The surface this binder covers is a mostly greasy patch on a pair of helices, with one positively charged arginine at its edge and a strand alongside that offers backbone for hydrogen bonding. The target is a DUF4864 domain-containing protein from Alphaproteobacteria, and the stretch used here may be just one domain of it. The binder is a nanobody, a single antibody domain that makes contact mainly through three loops, CDR1, CDR2 and CDR3. All the structures and outcomes below are calculated; nobody has measured them at the bench.

Target sequence: MRYVIALLLAISLAPAGLRAQGSEIPDVIRDQISAFQADDFTAAFDHASPTIKRLFGTPERFGQMVQSGYPMVYRPADVQMLDLREMGAARIQRVMIRDAEGRLHFLDYQMIPSDAGWQIDGVQIVRDGQVGA
Starting binder sequence: QVQLQESGGGSVQPGGSLTLSCAASGYGYFTLLDGWFRQAPGKENEGVAAIDFFDGSTTYADSVKGRFTISRDNAKDTVYLRMNSLKPEDTAIYYCASRRLDLLSWRAEDYWGQGTQVTVSS

This is the structural model for those sequences.
Amino acid sequence: MRYVIALLLAISLAPAGLRAQGSEIPDVIRDQISAFQADDFTAAFDHASPTIKRLFGTPERFGQMVQSGYPMVYRPADVQMLDLREMGAARIQRVMIRDAEGRLHFLDYQMIPSDAGWQIDGVQIVRDGQVGA
Amino acid sequence: QVQLQESGGGSVQPGGSLTLSCAASGYGYFTLLDGWFRQAPGKENEGVAAIDFFDGSTTYADSVKGRFTISRDNAKDTVYLRMNSLKPEDTAIYYCASRRLDLLSWRAEDYWGQGTQVTVSS
Repeated sequence: MRYVIALLLAISLAPAGLRAQGSEIPDVIRDQISAFQADDFTAAFDHASPTIKRLFGTPERFGQMVQSGYPMVYRPADVQMLDLREMGAARIQRVMIRDAEGRLHFLDYQMIPSDAGWQIDGVQIVRDGQVGA
Repeated sequence: QVQLQESGGGSVQPGGSLTLSCAASGYGYFTLLDGWFRQAPGKENEGVAAIDFFDGSTTYADSVKGRFTISRDNAKDTVYLRMNSLKPEDTAIYYCASRRLDLLSWRAEDYWGQGTQVTVSS
């Protein structure tokens, strides 16, 4: 009767210094929203991806779009980070925003990696029928 | 999705005037830029005029500068091209175009009308 004592390799630790990518993504989004609340469109635009920067050209044009198209992002009453999903090298951070009138909005932030950290490549408004995923 | 409907085309004598309109329908979009293009027979499509949604600044082709005026009514989501001092060489199919951001998908798209004929002849 042979006993095979499998002295299993010690559990390899996760790489030291690897930041959980989810913990940085909420900080980037909150930093951009804080910049909007301060009317610091240059700082808000710095978080945008190269694609978004090319689309709008200047912080001022970007700020005008956000004020008109995303008033809940421009002046939120409350911001809550929900599920983070992987999509290749990108991540989709779902965010719930309560606006000044108490209405709830669900937004999907498409986040891309860069040498300077995560950048915002798009913000999709989630229709009511798609909430709950 | 955005639909664009041109109107106001027709026939006019040289020196005459016409105003083209382009009414947009749809919701959930943010307008970035509106413009007019034209295509004369046997020629390539030519940009005529554009208006920036953000600051209202306008751009014109050299061939129409001083004669044509682009404007926009934001409440009606309608862009206009007022054409004065019309010449035979202004004869073309005129198209409105609009670049818009879809707020549900975060994508910028270009939308085109079907075109309206302008004929300038004596």

Numbering simply counts along each chain as shown, so it won't match the usual antibody schemes. In the starting model, the binder's CDR1 places F30 against the target's M65 and S68. In CDR2, D52 and D55 both form salt bridges with the target's R61, while F54 lies between them in sequence and covers the target's F56, R61 and Q64. CDR3 does the rest. L101 touches M65, L103 sits over G69 and Y70 and pairs backbone to backbone with I125, and L104 leans on I125 and R127. The backbone of S105 hydrogen-bonds to Q124. W106 fills a pocket of contacts with I52, M65, Y70 and G122, and its side chain hydrogen-bonds to the backbone of D121. Each trial below is compared with the parent sequence, meaning the best design so far.

Trial 1 makes two replacements, F54R in CDR2 and S105T in CDR3. With F54R and S105T in place, the target is predicted to be engaged worse than by the parent sequence, which stays as it is. In the parent, F54 lies on the target's F56, R61 and Q64, and S105 holds Q124 through its backbone. The model can't settle on a reliable placement for the variant, so no new contacts can be read. A likely factor is charge: R54 brings a second positive group to a spot where the target already has R61. The share owed to S105T can't be separated out.

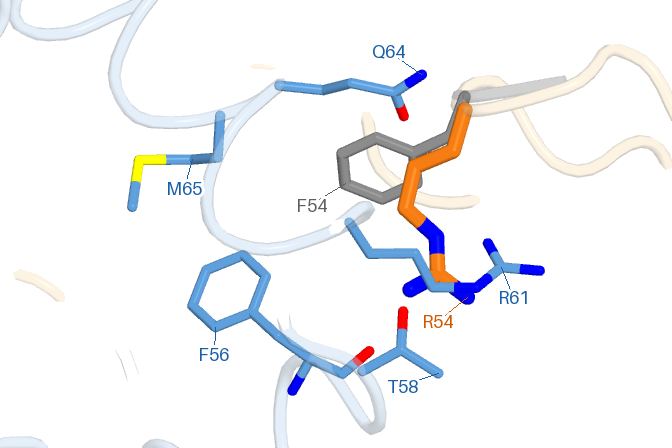
F54R laid onto the earlier design's pose, with the old side chain in gray, the new one in orange and the target's F56, R61, Q64 and M65 among the residues in blue. In every panel, a dashed line is a polar contact in that particular model; a bond that most other predictions lack is treated as absent in the text.

Trial 2 pairs D52E with F54N, both in CDR2. The affinity of the D52E and F54N variant for the target is estimated to be lower than that of the parent sequence, so the parent is kept. Before the change, D52 forms a salt bridge with the target's R61 and F54 covers F56, R61 and Q64. Afterwards the predicted complex is too uncertain to say what either residue does. E52 keeps the negative charge but is longer, while N54 swaps a large greasy ring for a small polar group. The loss of that ring is a plausible reason for the drop, though the two replacements are not tested apart.

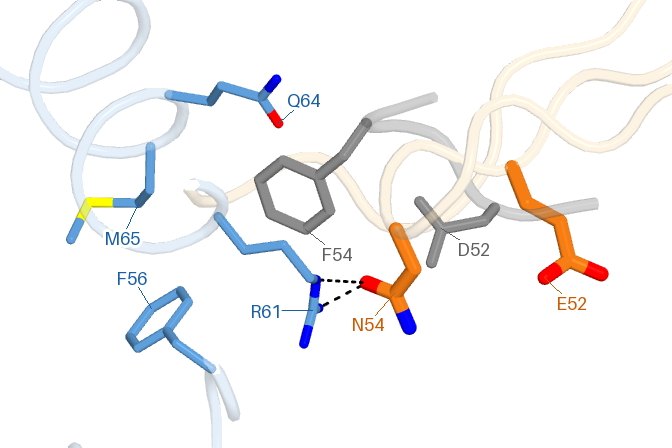
The replacements D52E and F54N shown near the target's F56, R61, Q64 and M65.

Trial 3 combines F54Y with S105V. Binding strength for this variant seems, by prediction, lower than for the parent sequence, and the parent carries on unchanged. Y54 is the closest relative of phenylalanine, with the same ring plus a hydroxyl. The parent's ring sits against the target's F56, R61 and Q64, and the new model gives no dependable replacement for that contact. Perhaps the added polar group suits this partly greasy spot less well. V105 also changes the residue whose backbone bonds to Q124, so the blame may be shared.

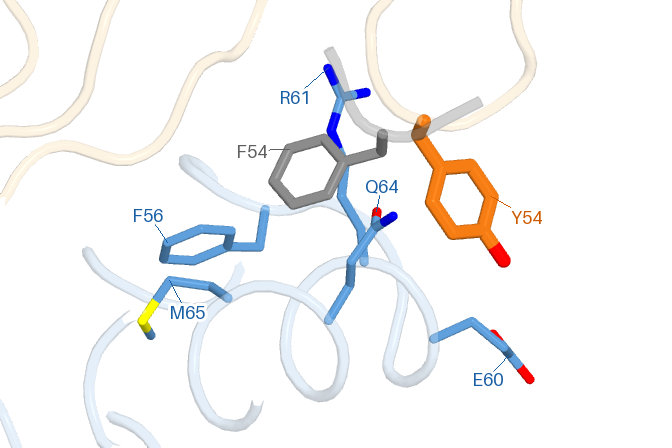
The replacement F54Y beside the target's F56, R61 and Q64, with E60 and M65 also drawn.

Trial 4 makes the replacements F30W in CDR1 and F54Q in CDR2. The binder bearing F30W and F54Q is predicted to underperform the parent sequence, so neither goes forward. In the parent, F30 rests against the target's M65 and S68, and F54 against F56, R61 and Q64. Once both are changed, the model offers no trustworthy position for W30 or Q54. Q54 gives up an aromatic ring for a polar chain, which probably costs greasy contact with F56. Whether the bulkier W30 helps or hurts is hidden by its partner.

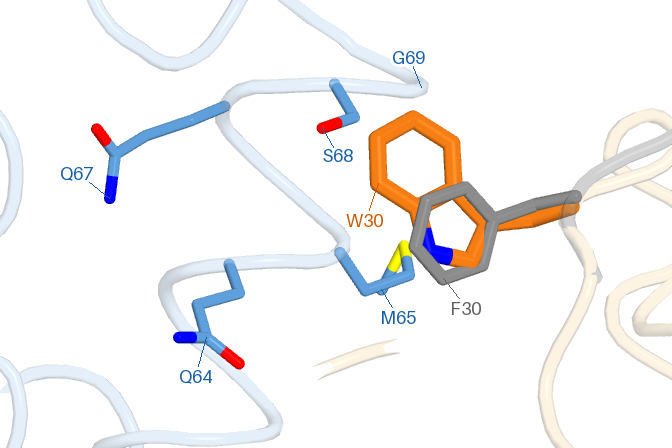
F30W laid onto the earlier design's pose, near the target's M65, S68 and neighbouring Q64, Q67 and G69.

Trial 5 stays within CDR3 and replaces L101 with F and W106 with F. With L101F and W106F in place, the target is predicted to be engaged better than by the parent sequence, and this variant becomes the new parent. L101 touches only M65 on the target, whereas F101 reaches L55, F56 and M65. F106 keeps the old contacts with I52, M65, Y70 and G122 and adds V123, though the tryptophan's hydrogen bond to the backbone of D121 is gone. The binder's unchanged L32 also gains contact with L55 and F56. The wider greasy contact probably outweighs the lost hydrogen bond, but the trial doesn't say which replacement matters more.

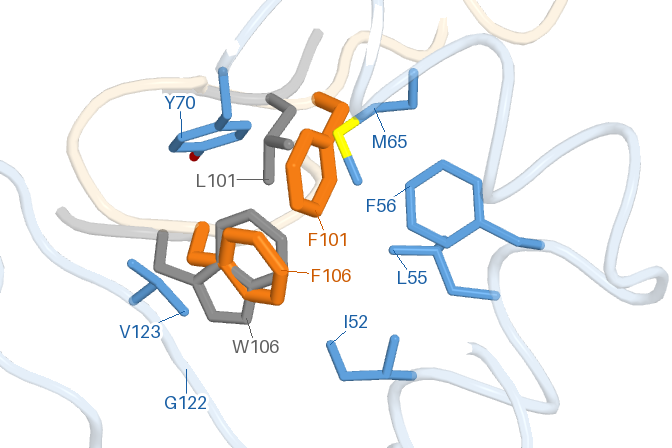
The replacements L101F and W106F among the target's I52, L55, F56, M65, Y70, G122 and V123.

Trial 6 returns to CDR2 with D52P and F54H. This variant's affinity for the target is estimated to be far lower than that of the parent sequence, which therefore stays. In the current parent, D52 is in a salt bridge with the target's R61, and F54 also lies against R61. Neither new residue can be placed with confidence. Proline has no charge to offer R61, so the loss of that attraction is a reasonable suspect. H54 is changed at the same time, and its own effect remains unknown.

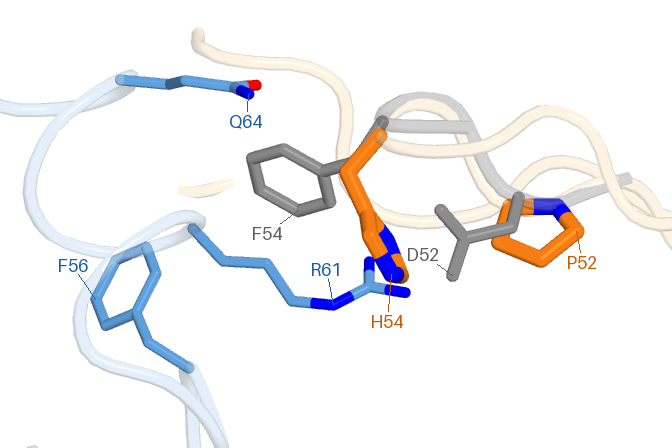
D52P and F54H laid onto the earlier design's pose, with the target's F56, R61 and Q64.

Trial 7 puts tyrosine at two positions, D52Y in CDR2 and S105Y in CDR3. Binding strength for the variant is predicted to be lower than for the parent sequence, and the parent is retained. This time the contacts can be read. D52's salt bridge with R61 is lost, and Y52 finds no lasting partner on the target. The neighbouring D55, though unchanged, loses its salt bridge with R61 too. At 105, the backbone hydrogen bond to Q124 gives way to a faint touch on the same residue. Tyrosine carries no negative charge to meet R61, which probably accounts for part of the loss.

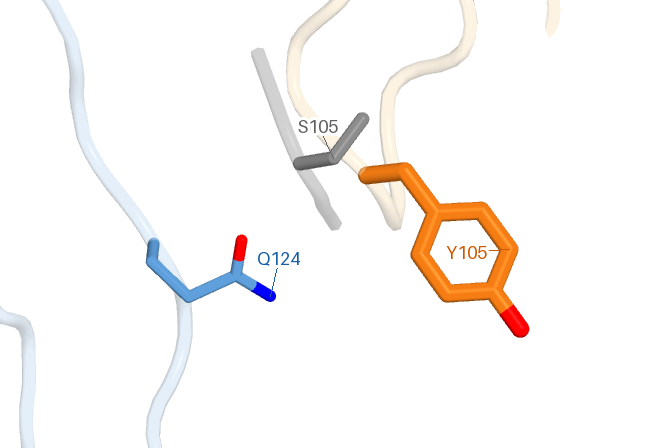
The replacement S105Y beside the target's Q124.

Trial 8 makes two CDR3 replacements, L104M and F106W, the second restoring the tryptophan found in the starting binder. The binder bearing L104M and F106W is predicted to perform much like the parent sequence, so the parent isn't changed. M104 touches I125 and R127 exactly as L104 does. W106 keeps I52, M65, Y70, G122 and V123, adds F62, I120 and D121, and hydrogen-bonds to Y70. On paper that is a richer set of contacts, yet no gain is predicted, and the contacts don't explain why.

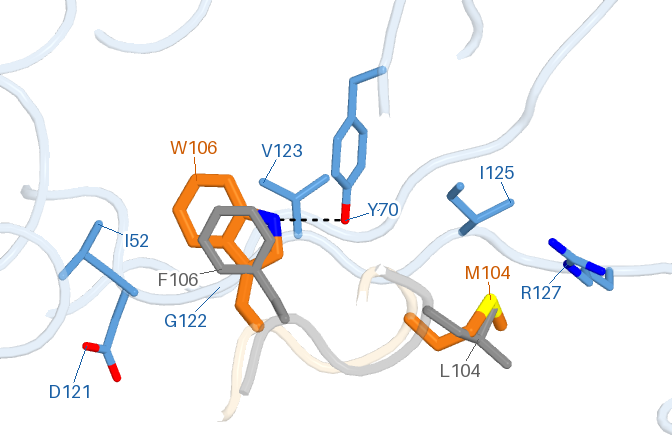
The replacements L104M and F106W near the target's I52, Y70, D121, G122, V123, I125 and R127.

Trial 9 tests F101W together with F106L, again in CDR3. With F101W and F106L in place, the target is predicted to be engaged far worse than by the parent sequence, and the parent remains. F101 had covered L55, F56 and M65, while F106 had reached I52, M65, Y70, G122 and V123. The model no longer gives either position a believable arrangement. One reasonable inference is that L106, smaller and without a ring, fills its site less well than an aromatic residue. W101 may add to the trouble through its extra bulk.

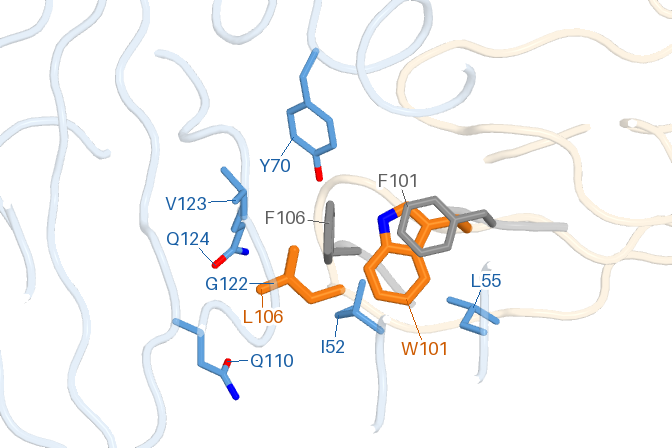
The replacements F101W and F106L with the target's I52, L55, Y70, G122 and V123 among the residues drawn.

Trial 10 combines F53Y in CDR2 with F101L in CDR3, which puts the original leucine back at 101. The affinity of this variant is estimated to be higher than that of the parent sequence, and it takes over as the parent. Residue 53 has no steady contact with the target either before or after. L101 retreats to M65 alone, giving up L55 and F56, and some contacts made by L32 and F106 also go. On the other side of the ledger, L103 gains contact with I125 and a backbone-to-backbone hydrogen bond with it, in place of its bond to the backbone of Y70. That new pairing may help, but the contact list as a whole doesn't clearly account for the improvement.

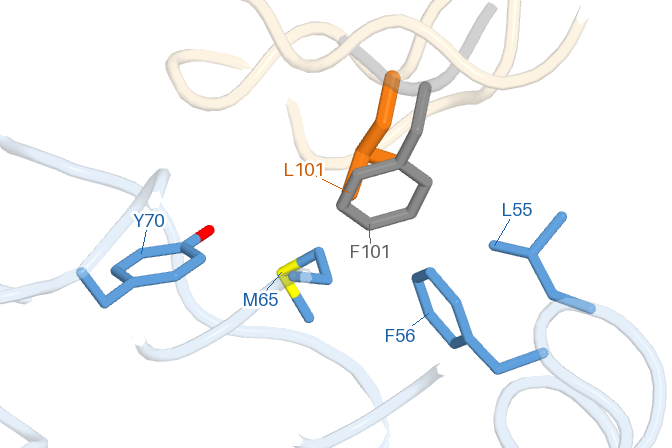
The replacement F101L near the target's L55, F56, M65 and Y70.

Trial 11 makes the replacements F54L and L101R. Binding strength for the variant is predicted to be much lower than for the parent sequence, so both are dropped. The parent has F54 on F56, R61 and Q64, and L101 on M65. With both altered, the modelled complex is too unsure to yield contacts. R101 puts a positive charge where a greasy side chain had met the target's M65, a poor exchange in all likelihood. L54 remains greasy but loses the ring, and its part in the result can't be isolated here.

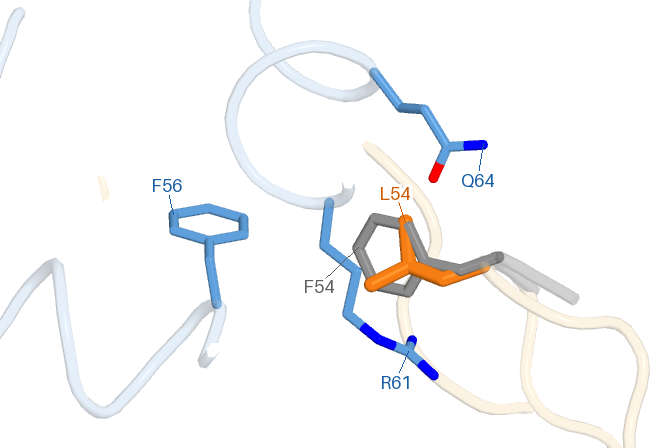
F54L laid onto the earlier design's pose, with the target's F56, R61 and Q64.

Trial 12 joins F54R with L103F. The binder bearing F54R and L103F is predicted to underperform the parent sequence by a wide margin, and the parent is kept. L103 is a busy residue: it covers the target's G69, Y70 and I125, and its backbone pairs with that of I125. No reliable pose emerges for F103 or R54. The larger ring at 103 may be hard to fit, while R54 again brings positive charge close to R61. Either could be responsible.

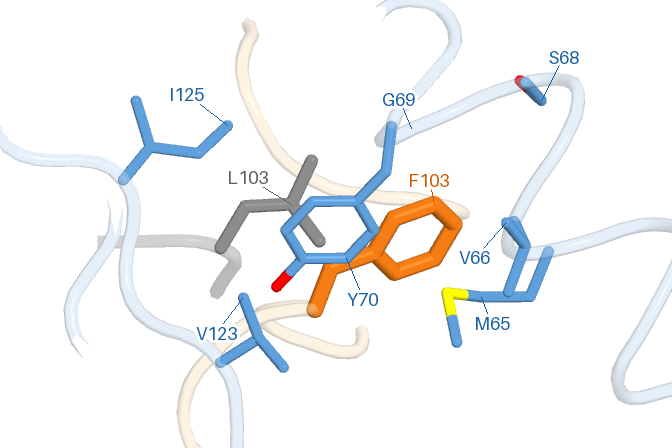
L103F laid onto the earlier design's pose, with the target's G69, Y70 and I125 among the residues drawn.

Trial 13 pairs F54W with L103M. With F54W and L103M in place, the target is predicted to be engaged far worse than by the parent sequence, which stands. Both replacements are fairly conservative, since W54 is still aromatic and M103 still greasy. Even so, the contacts of F54 with F56, R61 and Q64, and those of L103 with G69, Y70 and I125, have no dependable successors in the model. The larger size of tryptophan is one possible cause, but M103 can't be ruled out.

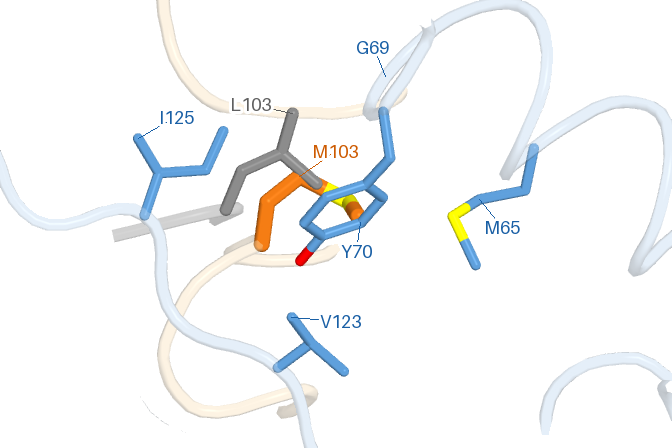
L103M laid onto the earlier design's pose, near the target's M65, G69, Y70, V123 and I125.

Trial 14 makes F54E and L103N. This variant's affinity is estimated to be far lower than that of the parent sequence, so the parent goes forward untouched. E54 might look attractive beside the positive R61, but it also removes the ring that covers F56 and Q64. N103 replaces a greasy side chain at G69, Y70 and I125 with a polar one. The model is unsure of both new residues. The likeliest reading is that polar groups are poor stand-ins for greasy ones here, with the blame undivided.

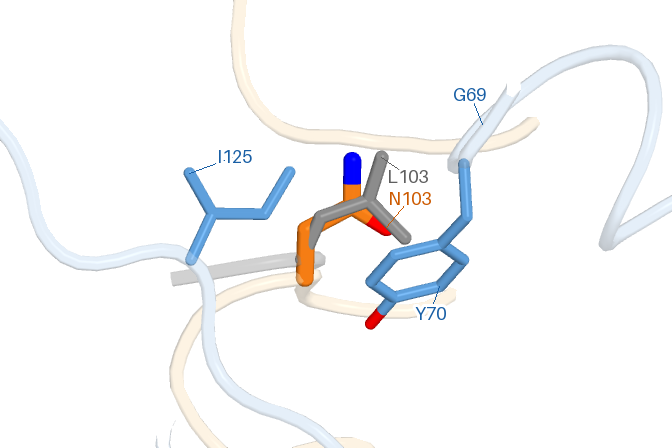
L103N laid onto the earlier design's pose, with the target's G69, Y70 and I125.

Trial 15 works at the far end of CDR3 with L104G and A108V. Binding strength for the variant is predicted to be higher than for the parent sequence, and this becomes the new parent. G104 gives up the contact L104 had with I125 and R127, keeping only a light touch on Q124 and I125. V108 goes the other way: A108 had scarcely met the target's L55, and the larger valine now sits firmly against it. That added greasy contact is the probable source of the gain, though L104G could also contribute in a way the contacts don't show.

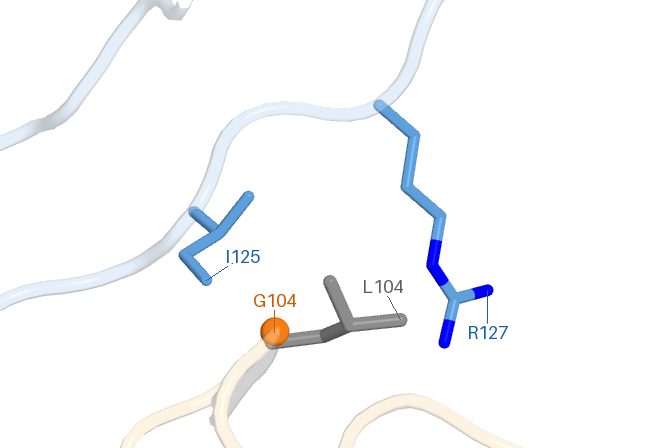
The replacement L104G near the target's I125 and R127.

Trial 16 changes two neighbours in CDR2, F54P and D55E. The binder bearing F54P and D55E is predicted to fall far short of the parent sequence, and the parent survives. F54 had covered F56, R61 and Q64, and D55 had held R61 in a salt bridge. The model has no firm placement for either successor. E55 keeps the charge, so P54, which lacks the aromatic ring, is perhaps the more damaging of the two, but this trial can't prove it.

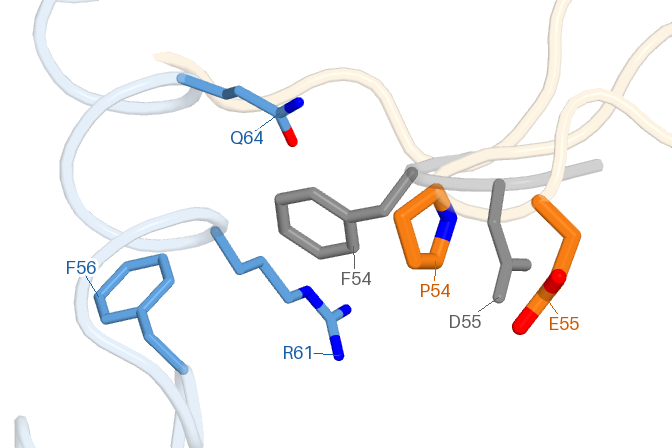
The replacements F54P and D55E beside the target's F56, R61 and Q64.

Trial 17 makes the replacements F54L and D55I. With F54L and D55I in place, the target is predicted to be engaged far worse than by the parent sequence, which is left as it is. Here the contacts are legible. L54 still touches R61 and Q64 but no longer reaches F56. I55 only grazes R61, where D55 had formed a salt bridge, and F106 loses V123. The missing negative charge at 55 is a likely cause, with the smaller side chain at 54 possibly adding to it.

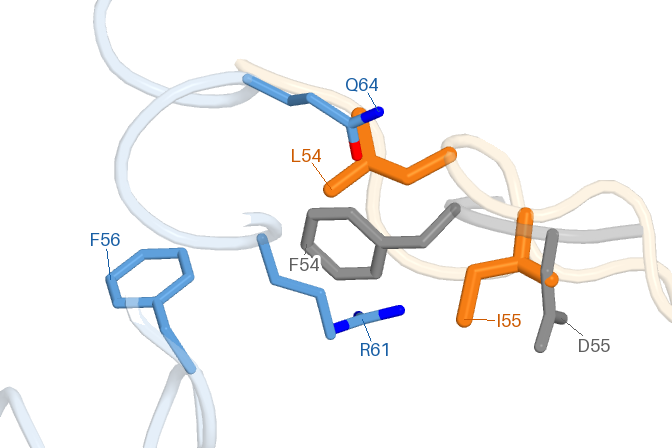
The replacements F54L and D55I beside the target's F56, R61 and Q64.

The best design overall is therefore the variant from trial 15. It differs from the starting binder by F53Y, L104G, W106F and A108V, and it is predicted to bind far better than that start.

Final binder sequence: QVQLQESGGGSVQPGGSLTLSCAASGYGYFTLLDGWFRQAPGKENEGVAAIDYFDGSTTYADSVKGRFTISRDNAKDTVYLRMNSLKPEDTAIYYCASRRLDLGSFRVEDYWGQGTQVTVSS

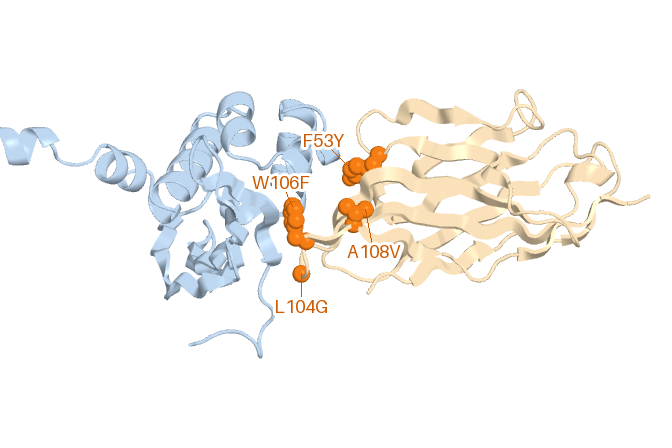
The whole final complex, with the target in pale blue, the binder in pale orange and the side chains that differ from the start as orange spheres.

So what does this target want from a binder? The predictions favor a negative charge facing the target's R61, supplied by aspartate at both 52 and 55. Every variant that changes either one is predicted to do worse, including those that keep the charge with glutamate, although each also carries a second replacement. Between them, phenylalanine at 54 is the safest choice. Polar, charged, smaller greasy and even other aromatic residues all accompany losses there, but never alone, so the evidence is consistent rather than clean.

In CDR3, the predictions favor leucine at 103, against G69, Y70 and I125. Phenylalanine, methionine and asparagine all appear in much weaker variants, each alongside a change at 54. Position 106 wants a large aromatic: phenylalanine is in the best design, tryptophan does about as well when paired with L104M, and leucine appears only in a much weaker pair. Position 101 takes leucine or phenylalanine, while tryptophan and arginine both turn up in poor combinations. Serine at 105 is worth leaving alone, since its backbone holds Q124 and all three replacements there come with losses. Valine at 108 adds greasy contact with L55, and 104 seems tolerant, accepting methionine or glycine in the pairs tried. F30 meets Q64, M65 and S68 in the final model, and its one replacement, tryptophan, is in a losing pair.

The things to avoid, then, are losing the negative charges near R61, putting polar or charged side chains over the greasy helical patch, and assuming that more contacts mean stronger binding. Trial 8 adds contacts without a predicted gain, and trial 10 is predicted to improve while losing several. Testing the replacements singly would be the best way to sharpen these lessons.